# Mutating an antibody against a family 4 glycosyltransferase

Our target was a glycosyltransferase family 4 protein from Burkholderiaceae.

Target sequence: MLRLPEEVDVREKFHLSGRPYILAVSSASHHKNFRLVVEAIELLKATDYDVVIVGGGMPMLKAVQQASPDFVKRVGYVEDGDLKALFRQAACFVFPSLYEGFGLPPVEAMTLGCPVIASNLPSVREACGDAAIYFRPTSAAECGEAMMHVMHDSALRDRLRTQGFANVQRRSWRLTADRLLTEISPWLPQR

Starting antibody Fv, numbered sequentially along each chain: VH: EVQLVQSGAEVKKPGASVKVSCKASGYNIKYGSIHWVRQAPGQGLEWIGYIRPFINKATYRRKFQGRVTMTADTSTSTVYMELSSLRSEDTAVYYCARHDILIGTYGTFEYWGQGTLVTVSS VL: DVQVTQSPSSLSASVGDRVTITCRSSQSIDDDGGFNDFSWYLHKPGKAPQLLIYEASRRASGVPDRFSGSGSGTDFTLTISSLQPEDFATYYCQQSGEHSSTFGQGTKVEIK

In silico complex, binder last:
């Protein structure tokens, strides 16, 4: 995977470290269970990876940064190109949905080569198959365990990336970027 | 290769406590949970509870609440189960078991320790 | 607490017989958002239990294809299509979830 200039720019643009990172995206449409990610982050004692949070406006996001400032990077709303670059460079993406009819955001992450950790819901399992690591959407401990496991097992990340690409081929997601933007549009720059 | 190796057999008197160890190798124990299952003579398998070494937090079957304590030492890759106020009916083989995240949804055990016989007799 | 009733408690069979063991759970596997699993184990004295079936019907690695599992909801079945000498053991079903894991009481399969 060649590194394009714009992909390098997001680490500089958002003042990210050189450490691998977990990507989390806060959305109004999924805000009911984003607290699970916040709770999981509070359980983490990361010293060799970061958690990058896209989105804002939720009071709990400020508390997360204050409680764990060293490894939590809150980048706010980002433009489409920056969001895609964040997915492409992430070690994994965590999708903590509690209610979903279709698991499109995890599949879109897979198109960008991003390993996925997702809620164990029927629609999400149908969409992701063996290409994701699942946690109970009611268990912050399981979410944190999955985060730690994926971040400390490069062979698992490689397998998930490969299985993710295979999953995408089965689903023919040629327009996934547009769909992802629809699911996360509240996180893009306001106005 | 994942392996779980348990401490040796123990003989205890009623009212005492026993602490059984389970040392894991072939994976980092922070990445999942370790369950404890026992079998008394002539009886079936009985789940006791589990511990998440990541946060050193345990969940116990209600029957064992107040008598069982599970702990983890991630630096030695070892979990412990301590059962207190022992009774004769606690005589059993105690197993530790690990769930592989690639097998089943949750709580399906492909990897087991060899078992530890605990005998409670007066 | 989830309760799992396994039947029969014992059976006698000959090599080559088809054996069927059933389990019934007090709580559907689909409850609690589908976060439960159902599995089957073989257990011989002096040895640790051996996983046979998980997710109701999937064979664990190295398990011969004469073992099959089926069922959903509250009712589950283990079938051994042609009993072999090494299959004389006690069999346990298990329903597992976040807050509980319950084994059936076991079915002892004995040679006739």
């Amino acid at each position: 995977m060649l590194r394009l200039p714009e992909e390098v720019d997001v680490r500089e643009k958002f003042h990210l470290s050189g450490r691998p990172y977990i990507l989390a995206v806060s959305s109004a449409s999924h805000h009911k269970n984003f607290r699970l990610v916040v709770e999981a982050i509070e359980l983490l004692k990361a010293t060799d990876y970061d958690v990058v949070i896209v989105g804002g406006g939720m009071p709990m996001l400020k508390a997360v940064q204050q409680a764990s400032p060293d490894f939590v990077k809150r980048v706010g709303y980002v433009e489409d190109g920056d969001l895609k670059a964040l997915f492409r460079q992430a070690a994994c993406f965590v999708f903590p949905s509690l209610y979903e009819g279709f698991g499109l955001p995890p599949v879109e992450a897979m198109t960008l080569g991003c390993p996925v950790i997702a809620s164990n819901l029927p629609s999400v399992r149908e969409a992701c198959g063996d290409a994701a690591i699942y946690f109970r959407p009611t268990s912050a401990a399981e979410c944190g365990e999955a985060m730690m496991h994926v971040m400390h097992d490069s062979a698992l990340r490689d397998r998930l990336r490969t299985q993710g690409f295979a999953n995408v081929q089965r689903r023919s997601w040629r327009l996934t970027a547009d769909r992802l933007l629809t699911e996360i549009s509240p996180w893009l720059p306001q106005r | 290769e994942v392996q779980l190796v348990q401490s040796g057999a123990e003989v205890k008197k009623p009212g005492a406590s026993v602490k059984v160890s389970c040392k894991a190798s072939g994976y980092n124990i922070k990445y999942g949970s370790i369950h404890w299952v026992r079998q008394a003579p002539g009886q079936g398998l009985e789940w006791i509870g589990y511990i998440r070494p990541f946060i050193n937090k345990a969940t116990y079957r209600r029957k064992f609440q107040g008598r069982v304590t599970m702990t983890a030492d991630t630096s030695t890759s070892t979990v412990y189960m301590e059962l207190s106020s022992l009774r004769s009916e606690d005589t059993a083989v105690y197993y530790c078991a690990r769930h592989d995240i690639l097998i089943g949804t949750y709580g399906t055990f492909e990897y087991w320790g060899q078992g530890t016989l605990v005998t409670v007799s007066s | 607490d989830v309760q799992v009733t396994q039947s029969p408690s014992s059976l006698s069979a000959s090599v080559g017989d088809r054996v069927t063991i059933t389990c019934r759970s007090s709580q559907s596997i689909d409850d609690d958002g589908g976060f439960n699993d159902f599995s089957w184990y073989l257990h011989k004295p002096g040895k640790a239990p051996q996983l046979l079936i998980y997710e109701a019907s999937r064979r664990a690695s190295g398990v011969p294809d004469r073992f099959s599992g089926s069922g959903s909801g509250t009712d589950f079945t283990l079938t051994i299509s042609s009993l072999q000498p090494e299959d004389f053991a006690t069999y346990y079903c298990q329903q597992s979830g976040e807050h509980s894991s319950t084994f059936g009481q076991g079915t002892k399969v004995e040679i006739k």

Every structure and binding effect here was predicted by computation, and none was measured.

## 1. Heavy-chain R52N + T105Q

We began with heavy-chain Arg52, which formed salt bridges with target Glu142 and Glu145, and Thr105, which grazed target Asn120 and Arg125. Changing them to asparagine and glutamine was predicted to be very harmful. No reliable pose emerged, but losing a positive charge beside two carboxylates was a plausible cause. The starting antibody remained the template, our best design so far.

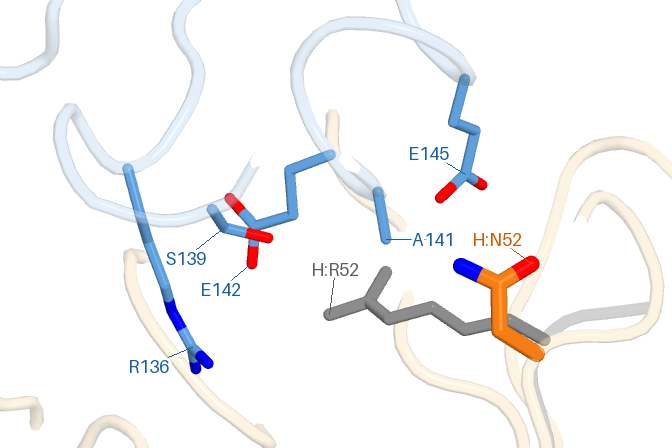
Heavy-chain R52N near target Glu142 and Glu145, with the old side chain gray, the new one orange and target residues blue. These views use one predicted model apiece and draw its polar contacts as dashes; some don't hold up in repeat predictions, and the text doesn't count them.

## 2. Heavy-chain R52Y + light-chain E98D

Here the same arginine became tyrosine, while light-chain Glu98, which rested against target Arg136, shortened to aspartate. Predicted affinity was far lower. The complex could not be modelled with confidence, though the missing positive charge was again a suspect.

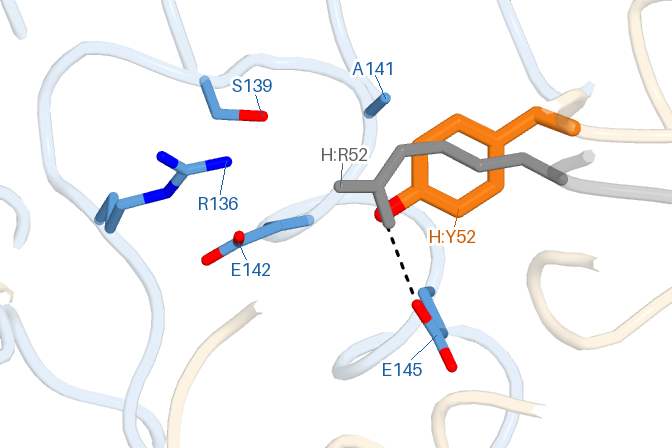
Heavy-chain R52Y near target Ala141, Glu142 and Glu145.

## 3. Heavy-chain H99G + Y106F

Heavy-chain His99 had no stable target contact, whereas Tyr106 hydrogen-bonded to target Asn120 and the Arg136 backbone. The predicted effect of this pair was strongly negative. Without a dependable pose, we could only guess that the lost hydroxyl mattered or that glycine loosened the CDR-H3 loop.

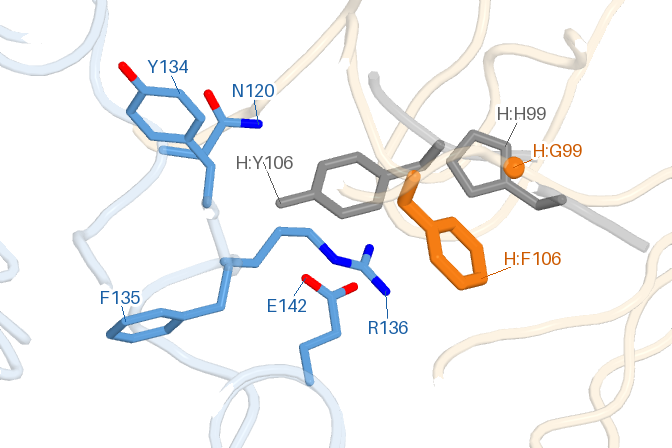
Heavy-chain H99G + Y106F with target Asn120, Phe135 and Arg136.

## 4. Heavy-chain Y106W + light-chain F35V

Heavy-chain Tyr106 also leaned on target Phe135 and Glu142, and light-chain Phe35 covered target Asn120, Leu121, Arg136 and Pro137. Enlarging the first and shrinking the second was expected to hurt. Tryptophan preserved the packing without the hydrogen bonds, and valine reached only Arg136. Either loss could have been responsible.

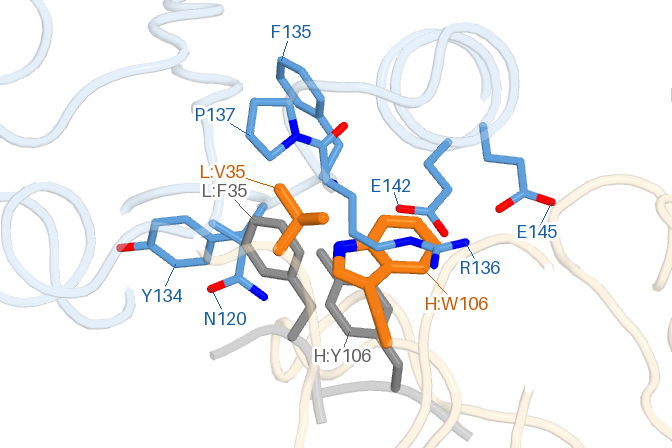
Heavy-chain Y106W + light-chain F35V with target Asn120, Arg136 and Pro137.

## 5. Heavy-chain H99L + light-chain G33Y

Neither heavy-chain His99 nor light-chain Gly33 touched the target consistently. With leucine and tyrosine in their places, predicted affinity was higher, and this variant became the template. Tyr33 lay against target Leu98, Leu121 and Pro137, while Leu99 made no lasting contact. Covering that nonpolar patch with a ring probably helped, although the mutations were not tested separately.

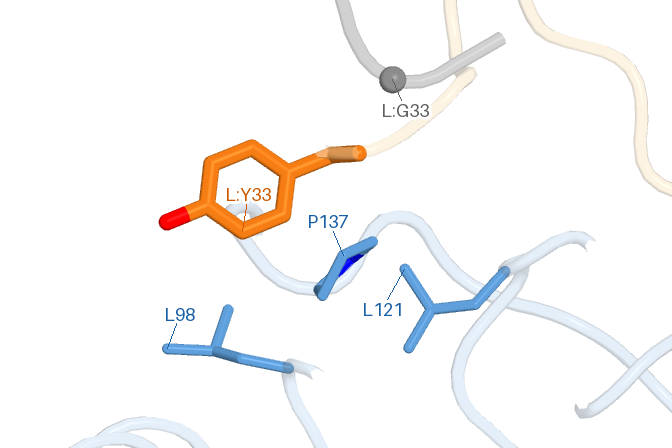
Light-chain G33Y with target Leu98, Leu121 and Pro137.

## 6. Heavy-chain D100Q + I103P

Within heavy-chain CDR-H3, Asp100 had no steady partner on the target, and Ile103 only brushed target Arg125. The mutations were predicted to be helpful, and both were carried forward. Pro103 nestled against target Ile133, Leu156, Arg159 and Leu160, and its neighbor Gly104 gained a backbone hydrogen bond with target Ala132. Proline may have both shaped the loop and filled a largely hydrophobic site; any contribution from Gln100 seemed indirect.

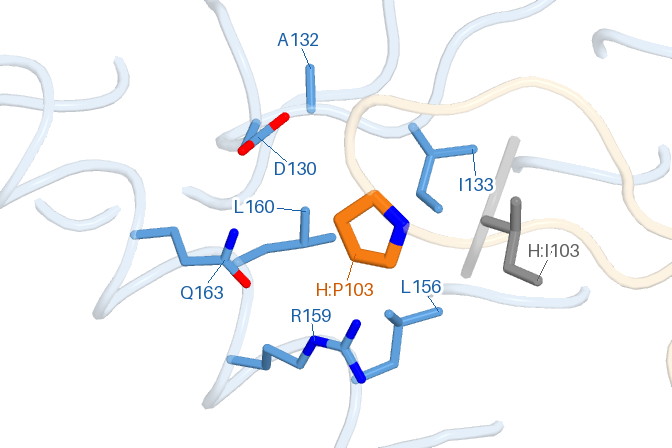
Heavy-chain I103P near target Ile133, Leu156, Arg159 and Leu160, with the old antibody laid onto the new pose.

## 7. Heavy-chain K30W + Y31R

Over in CDR-H1, heavy-chain Lys30 and Tyr31 both touched target Met148, and the tyrosine also met His149 on the same helix. This variant was expected to hurt badly. It gave no trustworthy pose, so the cause remained unclear.

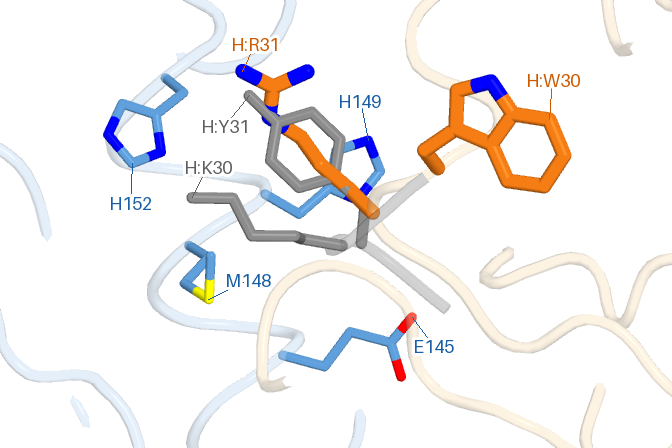
Heavy-chain K30W + Y31R beside target Met148, His149 and His152.

## 8. Heavy-chain Y31S + F109L

What about removing the heavy-chain Tyr31 ring from target Met148 and His149, while changing Phe109, which lacked stable target contacts, to leucine? That was predicted to be harmless but no real gain, so the template stayed. Ser31 still touched Met148, and its backbone hydrogen-bonded to His149. Heavy-chain Arg52 lost its salt bridge to target Glu142, so gains and losses may have cancelled.

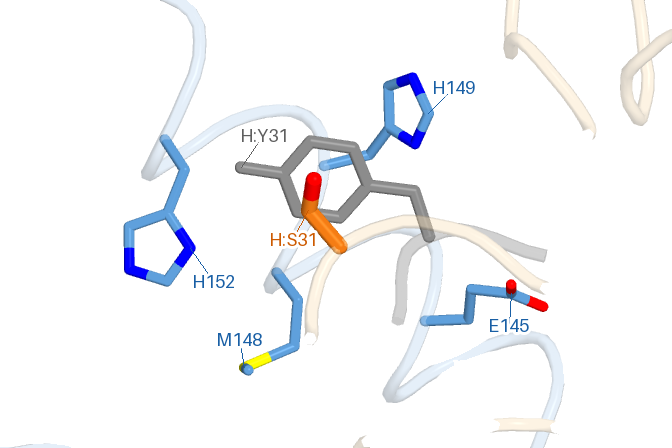
Heavy-chain Y31S beside target Glu145, Met148 and His149.

## 9. Heavy-chain Y31F + light-chain F35L + light-chain E98D

In the template, heavy-chain Tyr31 sat on target Met148 and His149. Light-chain Phe35 touched target Asn120, Phe135 and Arg136, and light-chain Glu98 formed a salt bridge with that arginine. Together, the mutations gave much lower predicted affinity. Phe31 kept its helix contacts, but Leu35 lost Phe135, and Asp98 lost the bridge while sitting near negatively charged target Glu142. The light-chain changes therefore looked the likelier cause.

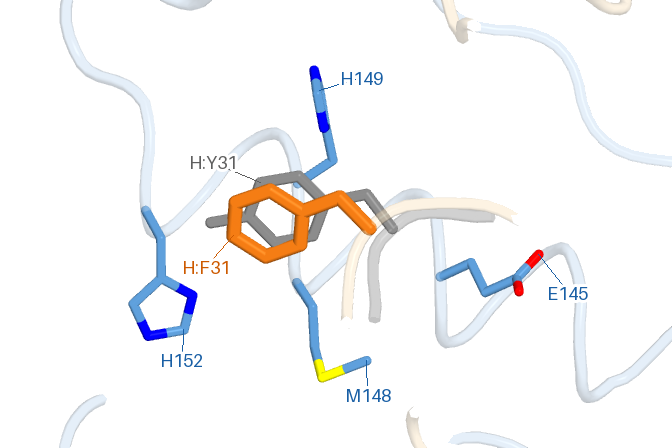
Heavy-chain Y31F beside target Met148, His149 and His152.

## 10. Heavy-chain Y31S + T105S + Y106R

Before these mutations, heavy-chain Tyr31 contacted target Met148 and His149, Thr105 had no regular partner, and Tyr106 hydrogen-bonded to target Glu142. The predicted effect was positive, and all three entered the template.

Arg106 formed a salt bridge with Glu142 and stretched along target Asn120, Tyr134, Phe135 and Arg136, despite the last one's matching charge. Ser105 bonded backbone to backbone with Tyr134, and the Ser31 backbone bonded to His149. These polar contacts together probably outweighed losing the bridge from heavy-chain Arg52 to Glu142.

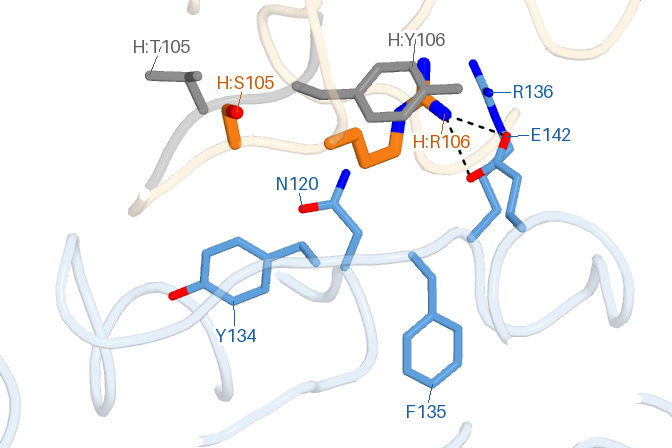
Heavy-chain T105S + Y106R with target Tyr134, Arg136 and Glu142.

## 11. Heavy-chain L102V + heavy-chain G104S + light-chain F35W

Heavy-chain Leu102 skimmed target Ile133 and Arg159, while the backbone of heavy-chain Gly104 hydrogen-bonded to target Arg125 and Ala132. Light-chain Phe35 rested on target Asn120 and Pro122. Replacing all three was predicted to be very harmful. The pose shifted, and although Trp35 made new hydrogen bonds, Ser104 lost both of glycine's. Extra bulk at either site may have displaced the loop.

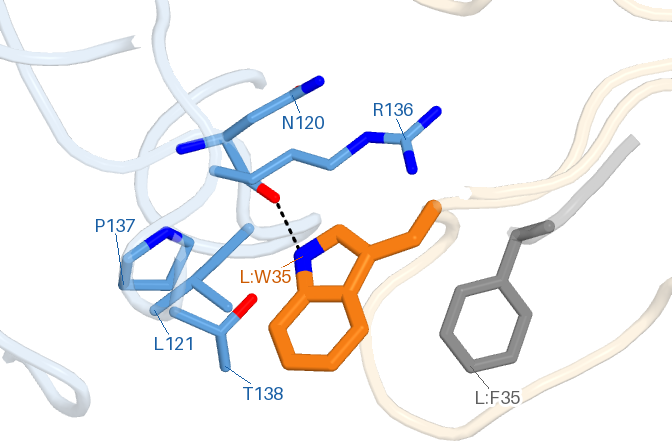
Light-chain F35W near target Asn120, Arg136 and Pro137, with the old antibody superimposed on the new pose.

## 12. Heavy-chain I101K + P103Q

Heavy-chain Ile101 lay against target Ile133, Ala146 and His149, and heavy-chain Pro103 against target Leu156, Arg159 and Leu160. Lysine and glutamine here had a strongly negative predicted effect. Lys101 made only glancing contacts, and Gln103 held none. These largely nonpolar sites probably offered little return for stripping water from polar side chains.

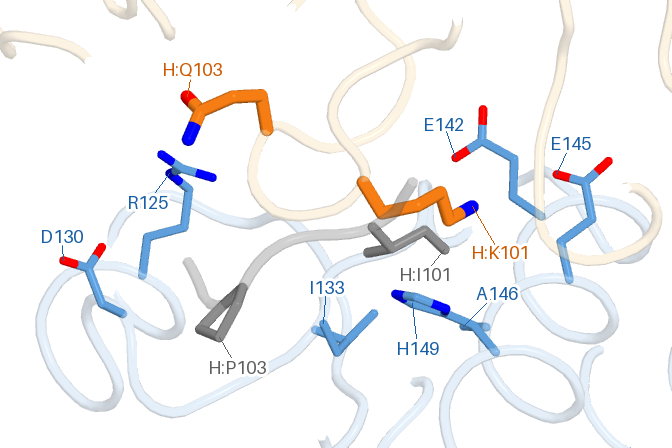
Heavy-chain I101K + P103Q with target Ile133, Ala146 and His149.

## 13. Heavy-chain S31T + P103L

Heavy-chain Ser31, which touched target Met148 and His152, became threonine, and Pro103, beside target Leu156 and Leu160, became leucine. Predicted affinity came out far lower. Thr31 lost the backbone bond to target His149, and Leu103 merely grazed target Asp130. This suggested that proline's shape mattered beyond its hydrophobicity, though threonine's branching could also have contributed.

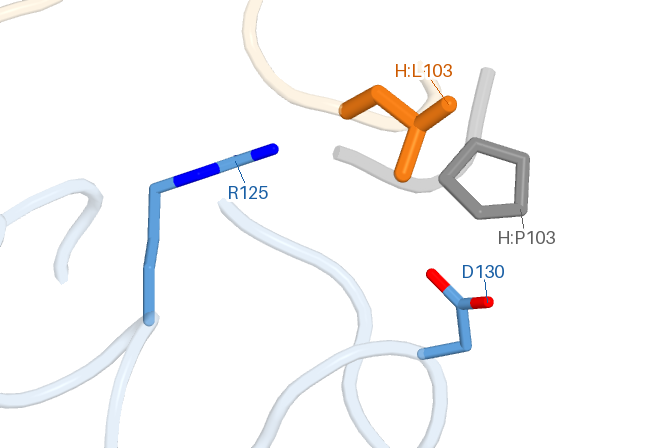
Heavy-chain P103L near target Arg125 and Asp130, with the old antibody overlaid on the new pose.

## 14. Heavy-chain Q100S + R106K

Heavy-chain Gln100 scarcely reached target His149 and Asp153, while heavy-chain Arg106 paired with target Glu142 and lined Asn120 and Tyr134 through Arg136. Serine and lysine were expected to hurt considerably. Lys106 retained only Arg136, and heavy-chain Ile101 and Pro103 also lost contacts. Charge alone apparently could not replace arginine's flat guanidinium group, although Q100S may have shared the blame.

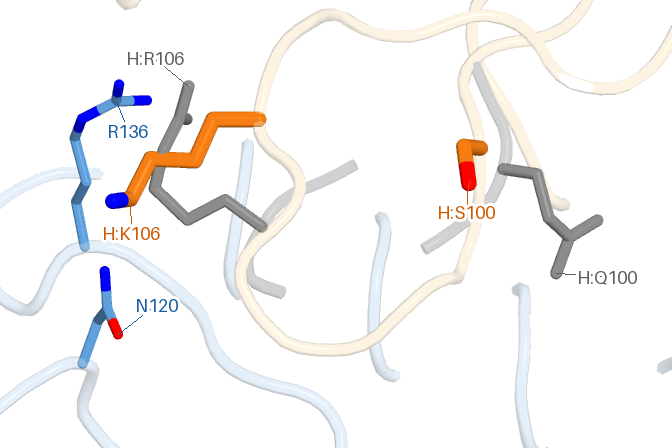
Heavy-chain Q100S + R106K near target Asn120 and Arg136, with the old antibody laid onto the new pose.

## What the predictions favored

Variant 10 was the best overall, with far higher predicted affinity than the start. It carried heavy-chain Y31S + H99L + D100Q + I103P + T105S + Y106R and light-chain G33Y.

Final sequence: VH: EVQLVQSGAEVKKPGASVKVSCKASGYNIKSGSIHWVRQAPGQGLEWIGYIRPFINKATYRRKFQGRVTMTADTSTSTVYMELSSLRSEDTAVYYCARLQILPGSRGTFEYWGQGTLVTVSS VL: DVQVTQSPSSLSASVGDRVTITCRSSQSIDDDYGFNDFSWYLHKPGKAPQLLIYEASRRASGVPDRFSGSGSGTDFTLTISSLQPEDFATYYCQQSGEHSSTFGQGTKVEIK

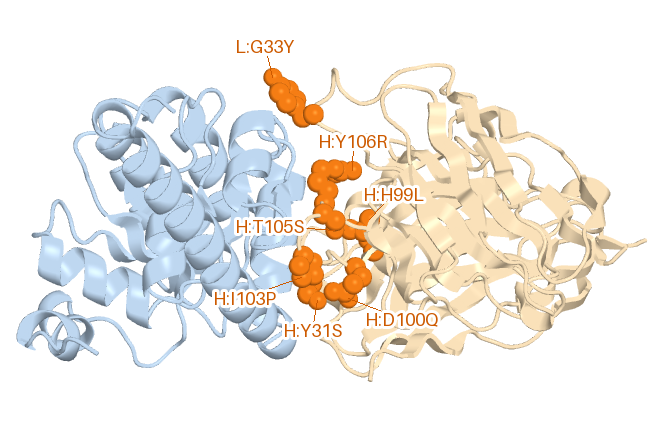
The whole final complex, with the target pale blue, the antibody pale orange and the mutated side chains as orange spheres.

So what did this target want? On the heavy chain, the predictions favored nonpolar packing: Phe54 against target Leu43 and Met148, Ile101 against target Ile133 and Ala146, and Pro103 against target Leu156 and Leu160. They also favored arginines at heavy-chain 52 and 106, facing target Glu145 and Glu142, and small residues at 31, 104 and 105, where the backbone made hydrogen bonds. On the light chain, they favored Tyr33 over target Leu121 and Pro137, Phe35 beside target Asn120, and Glu98 reaching target Arg136.

The changes to avoid, all judged in combinations, were replacing either arginine, putting a charge at heavy-chain 101, giving up heavy-chain Pro103 or Gly104, resizing light-chain Phe35 and shortening light-chain Glu98.